# Fitting a nanobody to a PemK/MazF family toxin

This site on a bacterial type II toxin-antitoxin toxin of the PemK/MazF family mixes acidic, basic and nonpolar side chains, mostly on loops. A binder has to cover the greasy patches without stranding the charges beside them. All structures here are computed, and every effect on binding comes from calculation rather than experiment.

Target: MKRPSDIIIDDFTDINLRTVVHVPIIVVCKNTSDYPGKYTARLWDIHKKPTRFVLVKEKIEEIRRCIPPHMARFEPESIDDPVIVETWI

Starting nanobody: QVQLQESGGGLVQPGGSLRLSCAASGDTSNIQLVGWYRQAPGHQRELVAVKLNDGSTSYTESVKGRFTISRDNARKMVYLQMNSLKPEDTAVYYCNADTTPGLYYTPDAYLYWGQGTQVTVSS

Backbone model:
């Protein structure tokens, strides 16, 4: 299977997320198969459509510093994918 | 289809400057963002700079304050101004145009690439 091409950026505060998606959601994961040992933050649309915009960092605090300040953090639900650490809305 | 052609690479001393140019042709109306990537020998290709249609930009940390991406839509040009060049900036630089609708994650990326231009920073 061909690996999808991600747009790995440094900081979500650099871009206006609403020009990319209608209702932005940032899903933070740890140790995904594509980025083993790393934290990732991927921009999603509220209808659960992932974009190709992703942060890749060593530590969770580095991710959190790169989230637009108006967004709120939510813990994952018990039925969520176990790699999901937190979601920002 | 979008065609991209880079120019402006070369050999430069540390501390020097170069300006890379990228000429776009073909069906450019659907471009959602433009960018510059680079690949050094033995490394994976990495994002250097991206510019979205709303004018916002993002840079990799190692080039912030030194590199500037710009776009001239009337001339269909993308530029990368590279100042205060360091030996670690040595790489092949690629122009990129992304036409993916909504930039959503899909199996079929709508990415277009130039052939690359070599930048060598050496004392």
């Amino acid at each position: 299977m061909k690996r999808p091409s991600d747009i790995i950026i440094d900081d979500f505060t650099d871009i206006n997320l609403r020009t990319v998606v209608h209702v932005p959601i940032i899903v933070v994961c740890k140790n995904t198969s594509d980025y083993p040992g790393k934290y990732t933050a991927r921009l999603w649309d509220i209808h659960k459509k992932p974009t190709r915009f992703v942060l890749v960092k060593e530590k969770i605090e580095e991710i959190r510093r790169c989230i637009p300040p108006h967004m709120a953090r939510f813990e994952p639900e018990s039925i969520d994918d176990p790699v999901i650490v937190e979601t920002w809305i | 289809q979008v065609q991209l052609q880079e120019s402006g690479g070369g050999l430069v001393q540390p501390g020097g400057s170069l300006r890379l140019s990228c000429a776009a042709s073909g069906d450019t109306s659907n471009i959602q963002l433009v960018g510059w990537y680079r690949q050094a020998p033995g490394h994976q290709r990495e994002l250097v700079a991206v510019k979205l249609n709303d004018g916002s930009t993002s840079y990799t940390e190692s080039v912030k304050g030194r590199f500037t991406i710009s776009r001239d839509n009337a001339r269909k040009m993308v530029y990368l101004q590279m100042n205060s060049l360091k030996p670690e900036d040595t790489a092949v630089y690629y122009c990129n145009a992304d036409t993916t609708p909504g930039l959503y994650y899909t199996p079929d990326a709508y990415l277009y690439w130039g052939q690359g231009t070599q930048v060598t920073v050496s004392s």

Numbering runs sequentially along each chain, with no antibody scheme. Changed residues belong to the binder and the residues they contact to the target. Each design is built on, and compared with, the best so far: the incumbent.

## Ser56Glu/Ser58Asp

In CDR2, Ser56 grazes the target's Asp14, Ile15 and Asn16, while Ser58 hydrogen-bonds to Asp14. The predicted call for Ser56Glu/Ser58Asp is a large loss. No reliable binding pose emerges, plausibly because the new carboxylates repel Asp14.

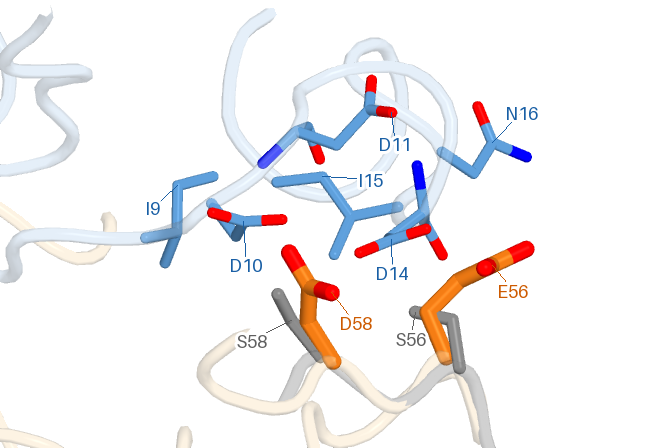
Ser56Glu/Ser58Asp laid onto the earlier pose near Asp10, Asp14 and Asn16, with old side chains gray, new ones orange and target residues blue. Throughout, dashed lines are the polar contacts of just the one model drawn; the text counts only contacts that most of the models share.

## Tyr104Asn/Leu111Tyr

In CDR3, Tyr104 hydrogen-bonds to Asp45 and lies against Lys49 and Thr51; Leu111 rests on Arg52. These changes leave predicted binding flat, and the incumbent stays. Asn104 makes only glancing contact, while Tyr111 covers Pro4 and Arg52, so a loss and a gain may cancel.

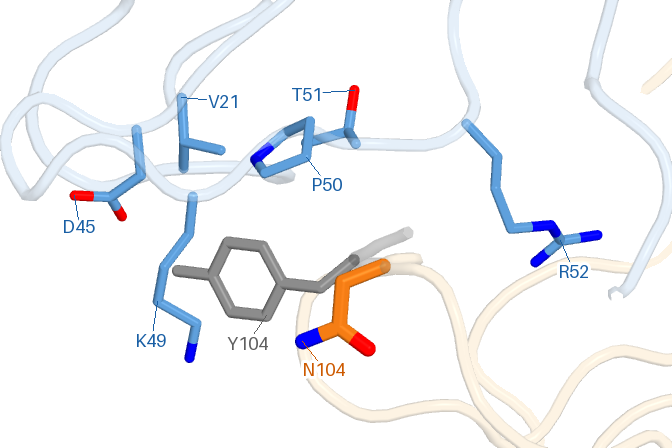
Tyr104Asn with target Asp45, Lys49 and Thr51.

## Ser56His/Tyr104Phe

Ser56 skims the loop around Ile15, and Tyr104 offers its hydroxyl to Asp45. With Ser56His/Tyr104Phe, modelled binding comes out far weaker. The complex has no trustworthy pose, so crowding by histidine cannot be separated from loss of the hydroxyl.

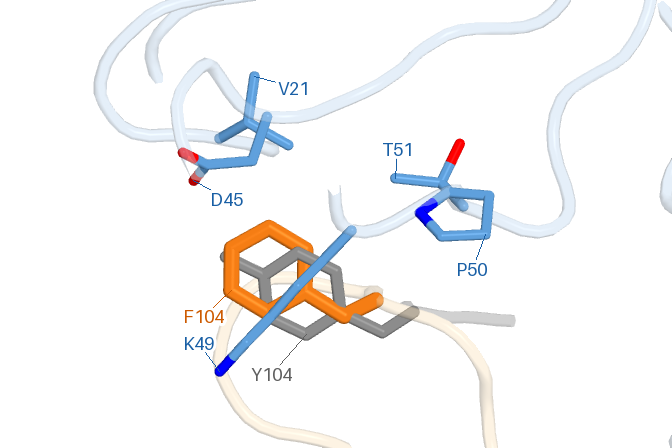
Tyr104Phe with target Val21, Asp45 and Lys49.

## Pro101Glu/Tyr105Val

In CDR3, Pro101 has no steady contact, while Tyr105 leans on Pro4, Pro50 and Arg52. The predicted call is a gain, and this design becomes the incumbent. Val105 contacts Arg3, Pro50, Thr51 and Arg52 and makes a backbone hydrogen bond with Pro50; the binder's Gly102 gains one to Arg52. A smaller side chain may let the main chains approach, though Glu101, still without steady contact, could also shape the loop.

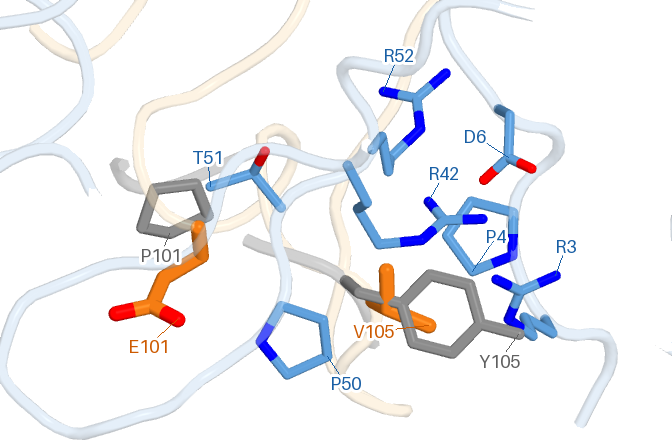
Pro101Glu/Tyr105Val with target Arg3, Pro50 and Arg52.

## Val50Asn/Asp98Trp

Val50 in CDR2 brushes Ile7, and Asp98 in CDR3 forms a salt bridge with Arg52. These changes send predicted binding sharply down, leaving no dependable pose. Replacing arginine's charge partner with a bulky indole is a likely cause, although Asn50 may contribute.

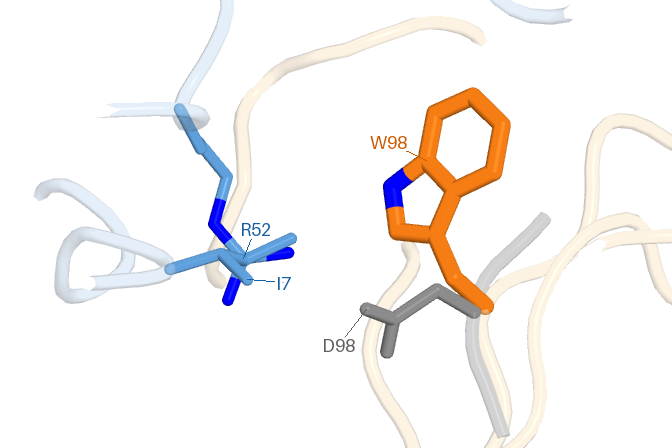
Asp98Trp laid onto the earlier pose beside target Ile7 and Arg52.

## Gly102Ser/Val105Ile

Gly102 and Val105 hydrogen-bond through their backbones to Arg52 and Pro50 respectively. With Gly102Ser/Val105Ile, computed binding comes out weaker. Both bonds survive and Ile105 also reaches Arg42, but the binder's Lys64 loses a salt bridge with target Asp14. The local contacts do not explain the decline.

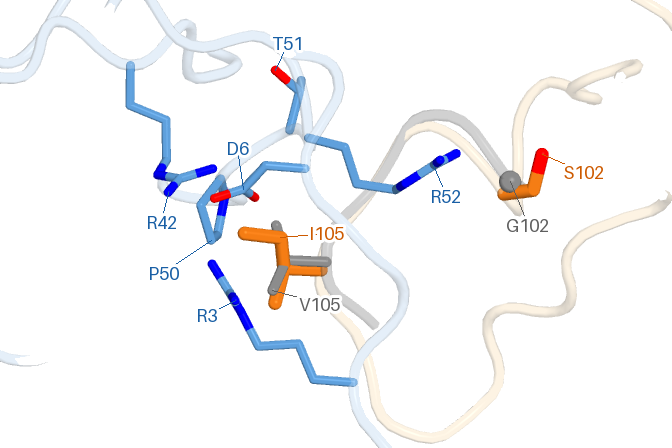
Gly102Ser/Val105Ile with target Arg42, Pro50 and Arg52.

## Leu52Phe/Asp54Glu

Both CDR2 residues rest on Thr19, and Asp54 hydrogen-bonds to it and to Asn16. The predicted call is a heavy loss, with no credible pose. Both replacements are larger, which suggests limited room near Thr19.

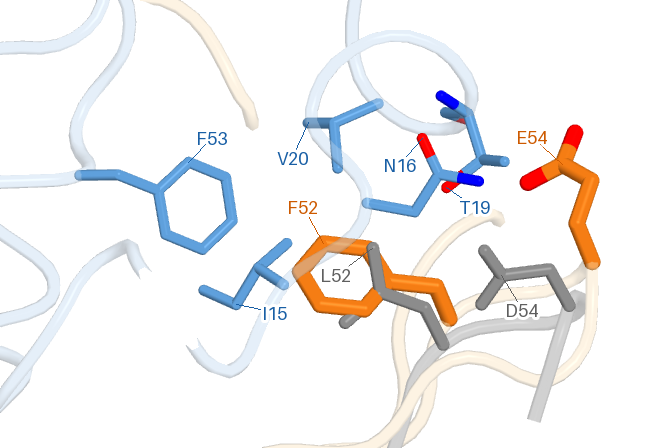
Leu52Phe/Asp54Glu with target Asn16, Thr19 and Phe53.

## Asp54Ser/Leu111Tyr

Asp54 bonds to Asn16 and Thr19, while Leu111 now covers Pro4 and Arg52. This pair lowers predicted binding. Ser54 still touches Thr19 but loses the hydrogen bonds, and Tyr111 trades Pro4 for Arg3. The lost bonds may be the cost, even though the binder's Ser56 gains one to the backbone of target Asn16.

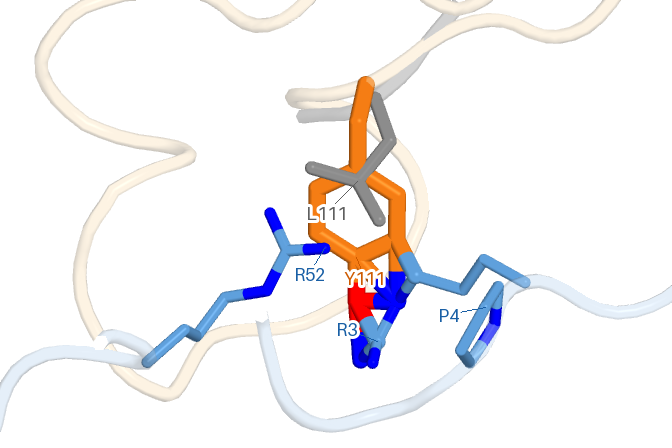
Leu111Tyr with target Arg3, Pro4 and Arg52.

## Thr28Ile/Tyr104Phe

Thr28 in CDR1 has no steady contact. Tyr104 lies against Lys49 and Thr51, no longer bonding to Asp45 in this incumbent. With Thr28Ile/Tyr104Phe, modelled binding comes out stronger, and both changes carry forward. Phe104 keeps those contacts and adds Val21, while Ile28 stays clear of the target. Shedding an unpaired hydroxyl probably suits this nonpolar neighbor. The result also casts suspicion on His56 in the earlier pairing, though the background differs.

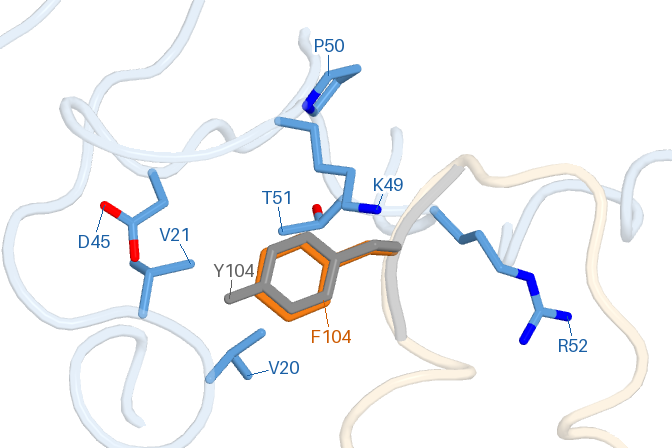
Tyr104Phe with target Val21, Lys49 and Thr51.

## Asn53Ser/Asp98Gln

Asn53 in CDR2 has no steady partner; Asp98 pairs with Arg52. The predicted call is a loss. Ser53 just brushes Thr19, and Gln98 only grazes Ile7 and Arg52. A neutral amide cannot form the salt bridge, which is the likeliest explanation.

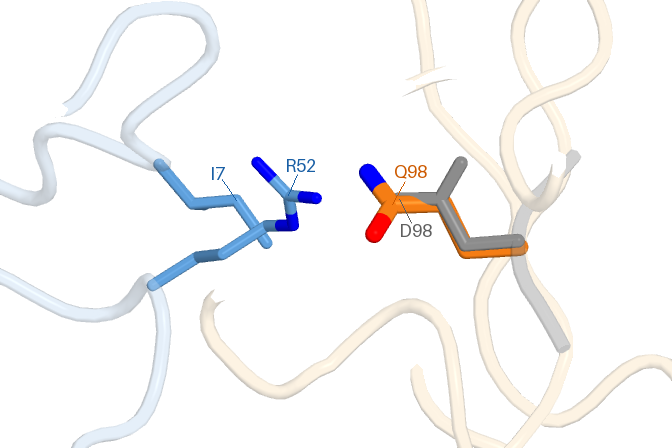
Asp98Gln with target Ile7 and Arg52.

## Asp98Gln/Leu111Ile

Both original residues engage Arg52, Asp98 by charge and Leu111 by packing, and Leu111 also covers Pro4. The changes bring predicted binding down. Gln98 leaves Arg52, while Ile111 hardly touches it and loses Pro4. A second decline with Gln98 supports keeping the charge, without isolating its effect.

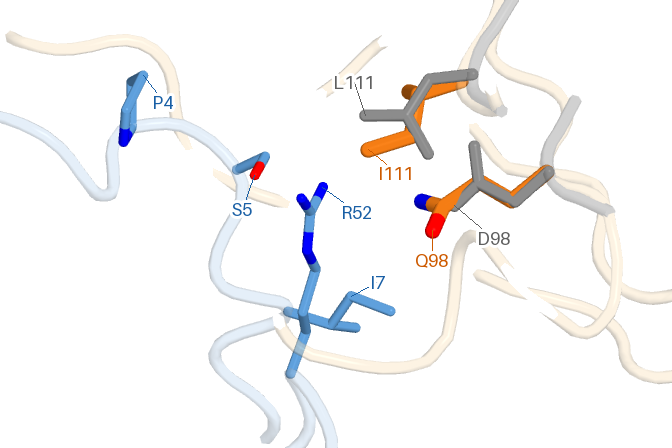
Asp98Gln/Leu111Ile with target Pro4, Ile7 and Arg52.

## Phe104Ile/Pro107Leu

Phe104 spans Val21, Lys49 and Thr51, while Pro107 in CDR3 has no steady contact. With these changes, computed binding comes out much weaker. Leu107 reaches Arg3, but Ile104 retains only Lys49, and the binder's Ser58 loses its bond to target Asp14. A branched side chain seems a poor substitute for the flat ring, and removing proline may also loosen the loop.

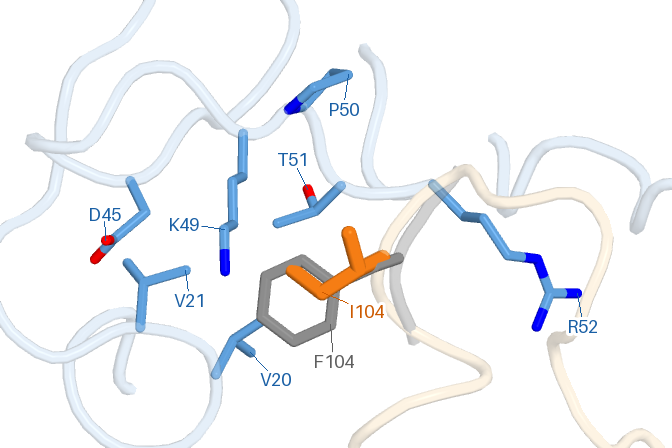
Phe104Ile with target Val21, Lys49 and Thr51.

## Leu103Ile/Phe104Ile

Leu103 sits against Val20 and Phe53, its backbone hydrogen-bonded to that of Arg52; Phe104 covers Val21, Lys49 and Thr51. The predicted call is a large loss. Ile103 keeps the backbone bond but exchanges Val20 for Thr51. Ile104 again holds only Lys49, and the Ser58 bond to target Asp14 again disappears. Isoleucine's branch next to the backbone may keep both from reaching the target's valines.

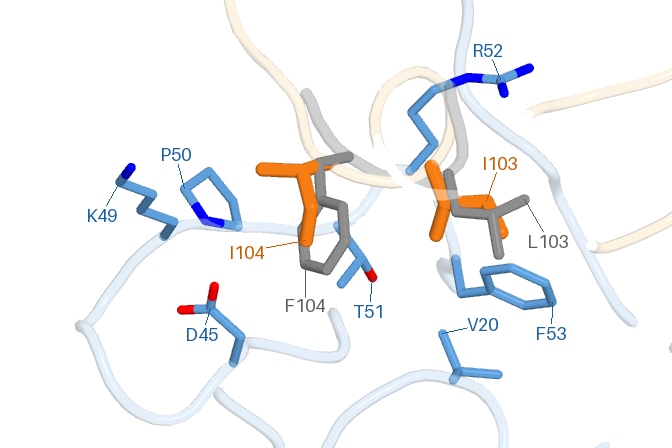
Leu103Ile/Phe104Ile with target Val20, Lys49 and Phe53.

## Gly102Ala/Tyr110Pro

Gly102 bonds through its backbone to Arg52, and Tyr110, also in CDR3, has no steady contact. These changes raise predicted binding and give a new incumbent. Ala102 keeps the bond, and Pro110 remains off the target. The binder's Gln32 gains a hydrogen bond to the backbone of target Thr19, while Leu111 leaves Arg52. Alanine and proline both restrict backbone motion, so they may help hold CDR3 in its bound shape.

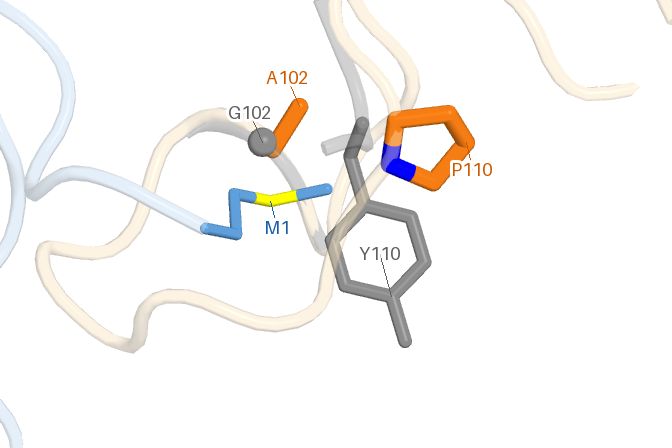
Gly102Ala/Tyr110Pro with target Met1.

## Leu52Tyr/Leu111Ile

Leu52 now touches Ile15 and Thr19, and Leu111 rests on Pro4. With Leu52Tyr/Leu111Ile, modelled binding comes out weaker. Tyr52 keeps Ile15 and exchanges Thr19 for Val20 and Phe53, while Ile111 stays on Pro4. The contacts offer no clear cause, though this is the second aromatic at position 52 to accompany a decline.

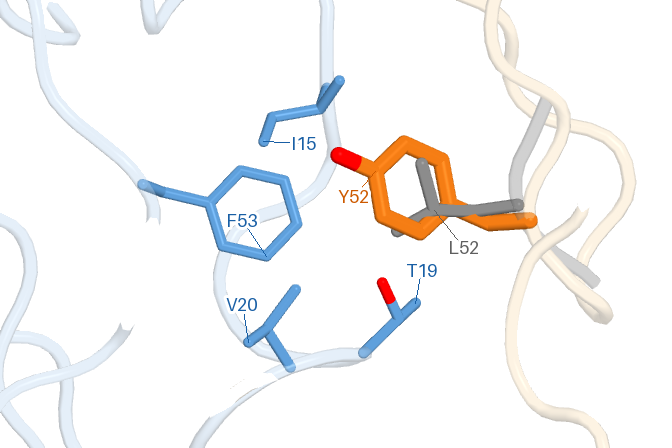
Leu52Tyr with target Ile15, Thr19, Val20 and Phe53.

## Ser56Asp/Phe104Tyr

Ser56 lightly touches Asp14, Ile15 and Asn16, and Phe104 lies across Val21, Lys49 and Thr51. The predicted call is a steep loss. Asp56 contacts Ile15 and bonds to the Asn16 backbone, while Tyr104 gives up Val21. An acid near Asp14 and a restored hydroxyl could each be costly.

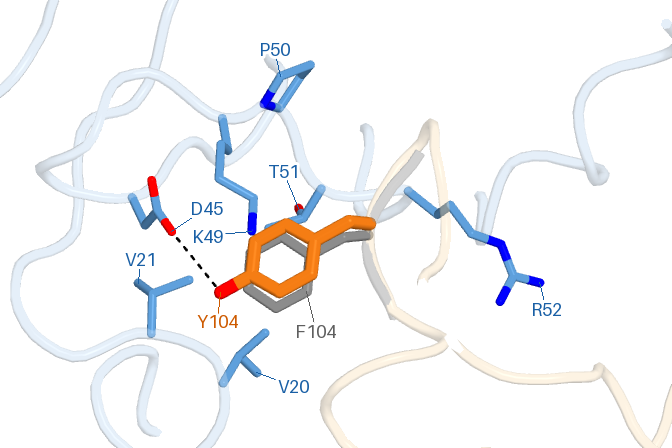
Phe104Tyr with target Val21, Lys49 and Thr51.

## Leu33Ile/Leu103Phe

Leu33 in CDR1 and Leu103 both meet Phe53, with Leu103 also on Val20. The changes drive predicted binding far down. The new residues keep the same partners, but the binder's Gln32 loses its bond to Thr19 and Ser58 stops packing against Asp14. Altered shapes around Phe53 may displace neighboring loops.

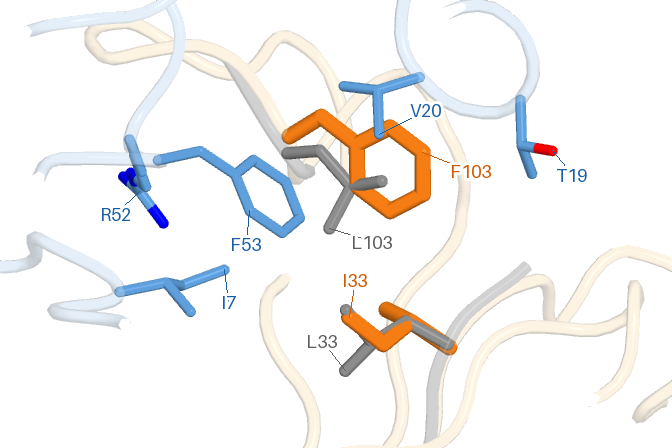
Leu33Ile/Leu103Phe with target Thr19, Val20 and Phe53.

## Ser58Met/Val105Tyr

Ser58 hydrogen-bonds to Asp14, while Val105 touches Arg3 and Pro50 and bonds to the Pro50 backbone. With Ser58Met/Val105Tyr, computed binding comes out far weaker. Met58 turns to Ile9 and Ile15. Tyr105 gains hydrogen bonds to Asp6 and Arg42 but forfeits the backbone bond. The new contacts apparently cannot repay those surrendered.

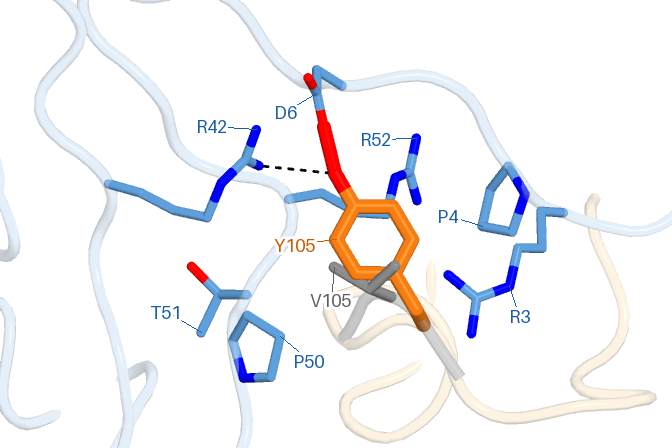
Val105Tyr with target Asp6, Arg42 and Pro50.

## Ser56Phe/Phe104Lys

Ser56 sits lightly beside Asp14, Ile15 and Asn16; Phe104 covers Val21, Lys49 and Thr51. The predicted call is a large loss. The pose shifts, with Phe56 on Ile9, Asp14 and Ile15 and Lys104 scarcely touching the target. The binder's Leu33 leaves Phe53, and Ser58 leaves Asp14. Bulk at position 56 may push the binder aside, while lysine is probably unwelcome near target Lys49 and Arg52.

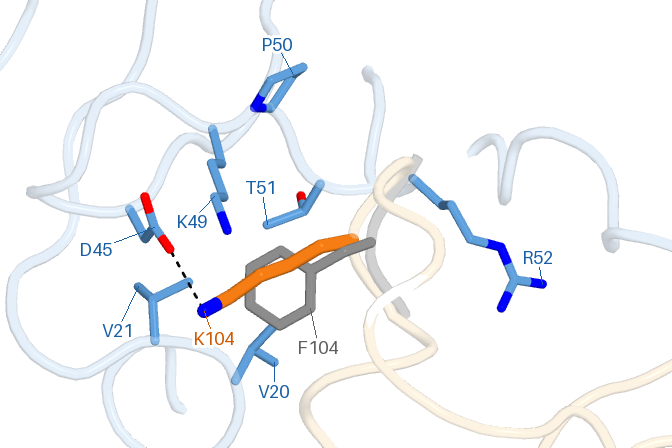
Phe104Lys with target Val21, Lys49 and Arg52.

## The resulting design

The best design carries Thr28Ile/Pro101Glu/Gly102Ala/Tyr104Phe/Tyr105Val/Tyr110Pro. Its modelled interface is confident, and it is predicted to bind far better than the starting nanobody.

Final nanobody: QVQLQESGGGLVQPGGSLRLSCAASGDISNIQLVGWYRQAPGHQRELVAVKLNDGSTSYTESVKGRFTISRDNARKMVYLQMNSLKPEDTAVYYCNADTTEALFVTPDAPLYWGQGTQVTVSS

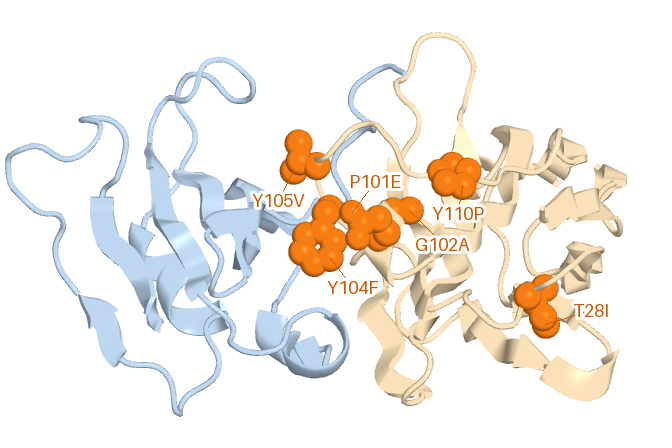
The final complex, with the target pale blue, the binder pale orange and side chains that differ from the start as orange spheres.

## What this target wants

The predictions favor a CDR3 whose backbone lies against target Pro50 and Arg52, with an acid at binder position 98 to meet Arg52. They favor leucines at 33 and 103 against target Phe53, phenylalanine at 104 reaching Val21, and a compact valine at 105. Alanine at 102 and proline at 110 are favored together, perhaps for rigidity.

In CDR2, they favor Leu52 and Asp54 against target Thr19, and small neutral serines at 56 and 58 beside target Asp14. Framework Lys64 supplies a salt bridge to target Asp10.

Changes came in pairs, so these preferences remain inferences. The predictions argue against acids or bulk near target Asp14, aromatics at binder position 52, removing the charge at 98, isoleucine or lysine at 104, and trading the backbone bond at 105 for extra side-chain contact.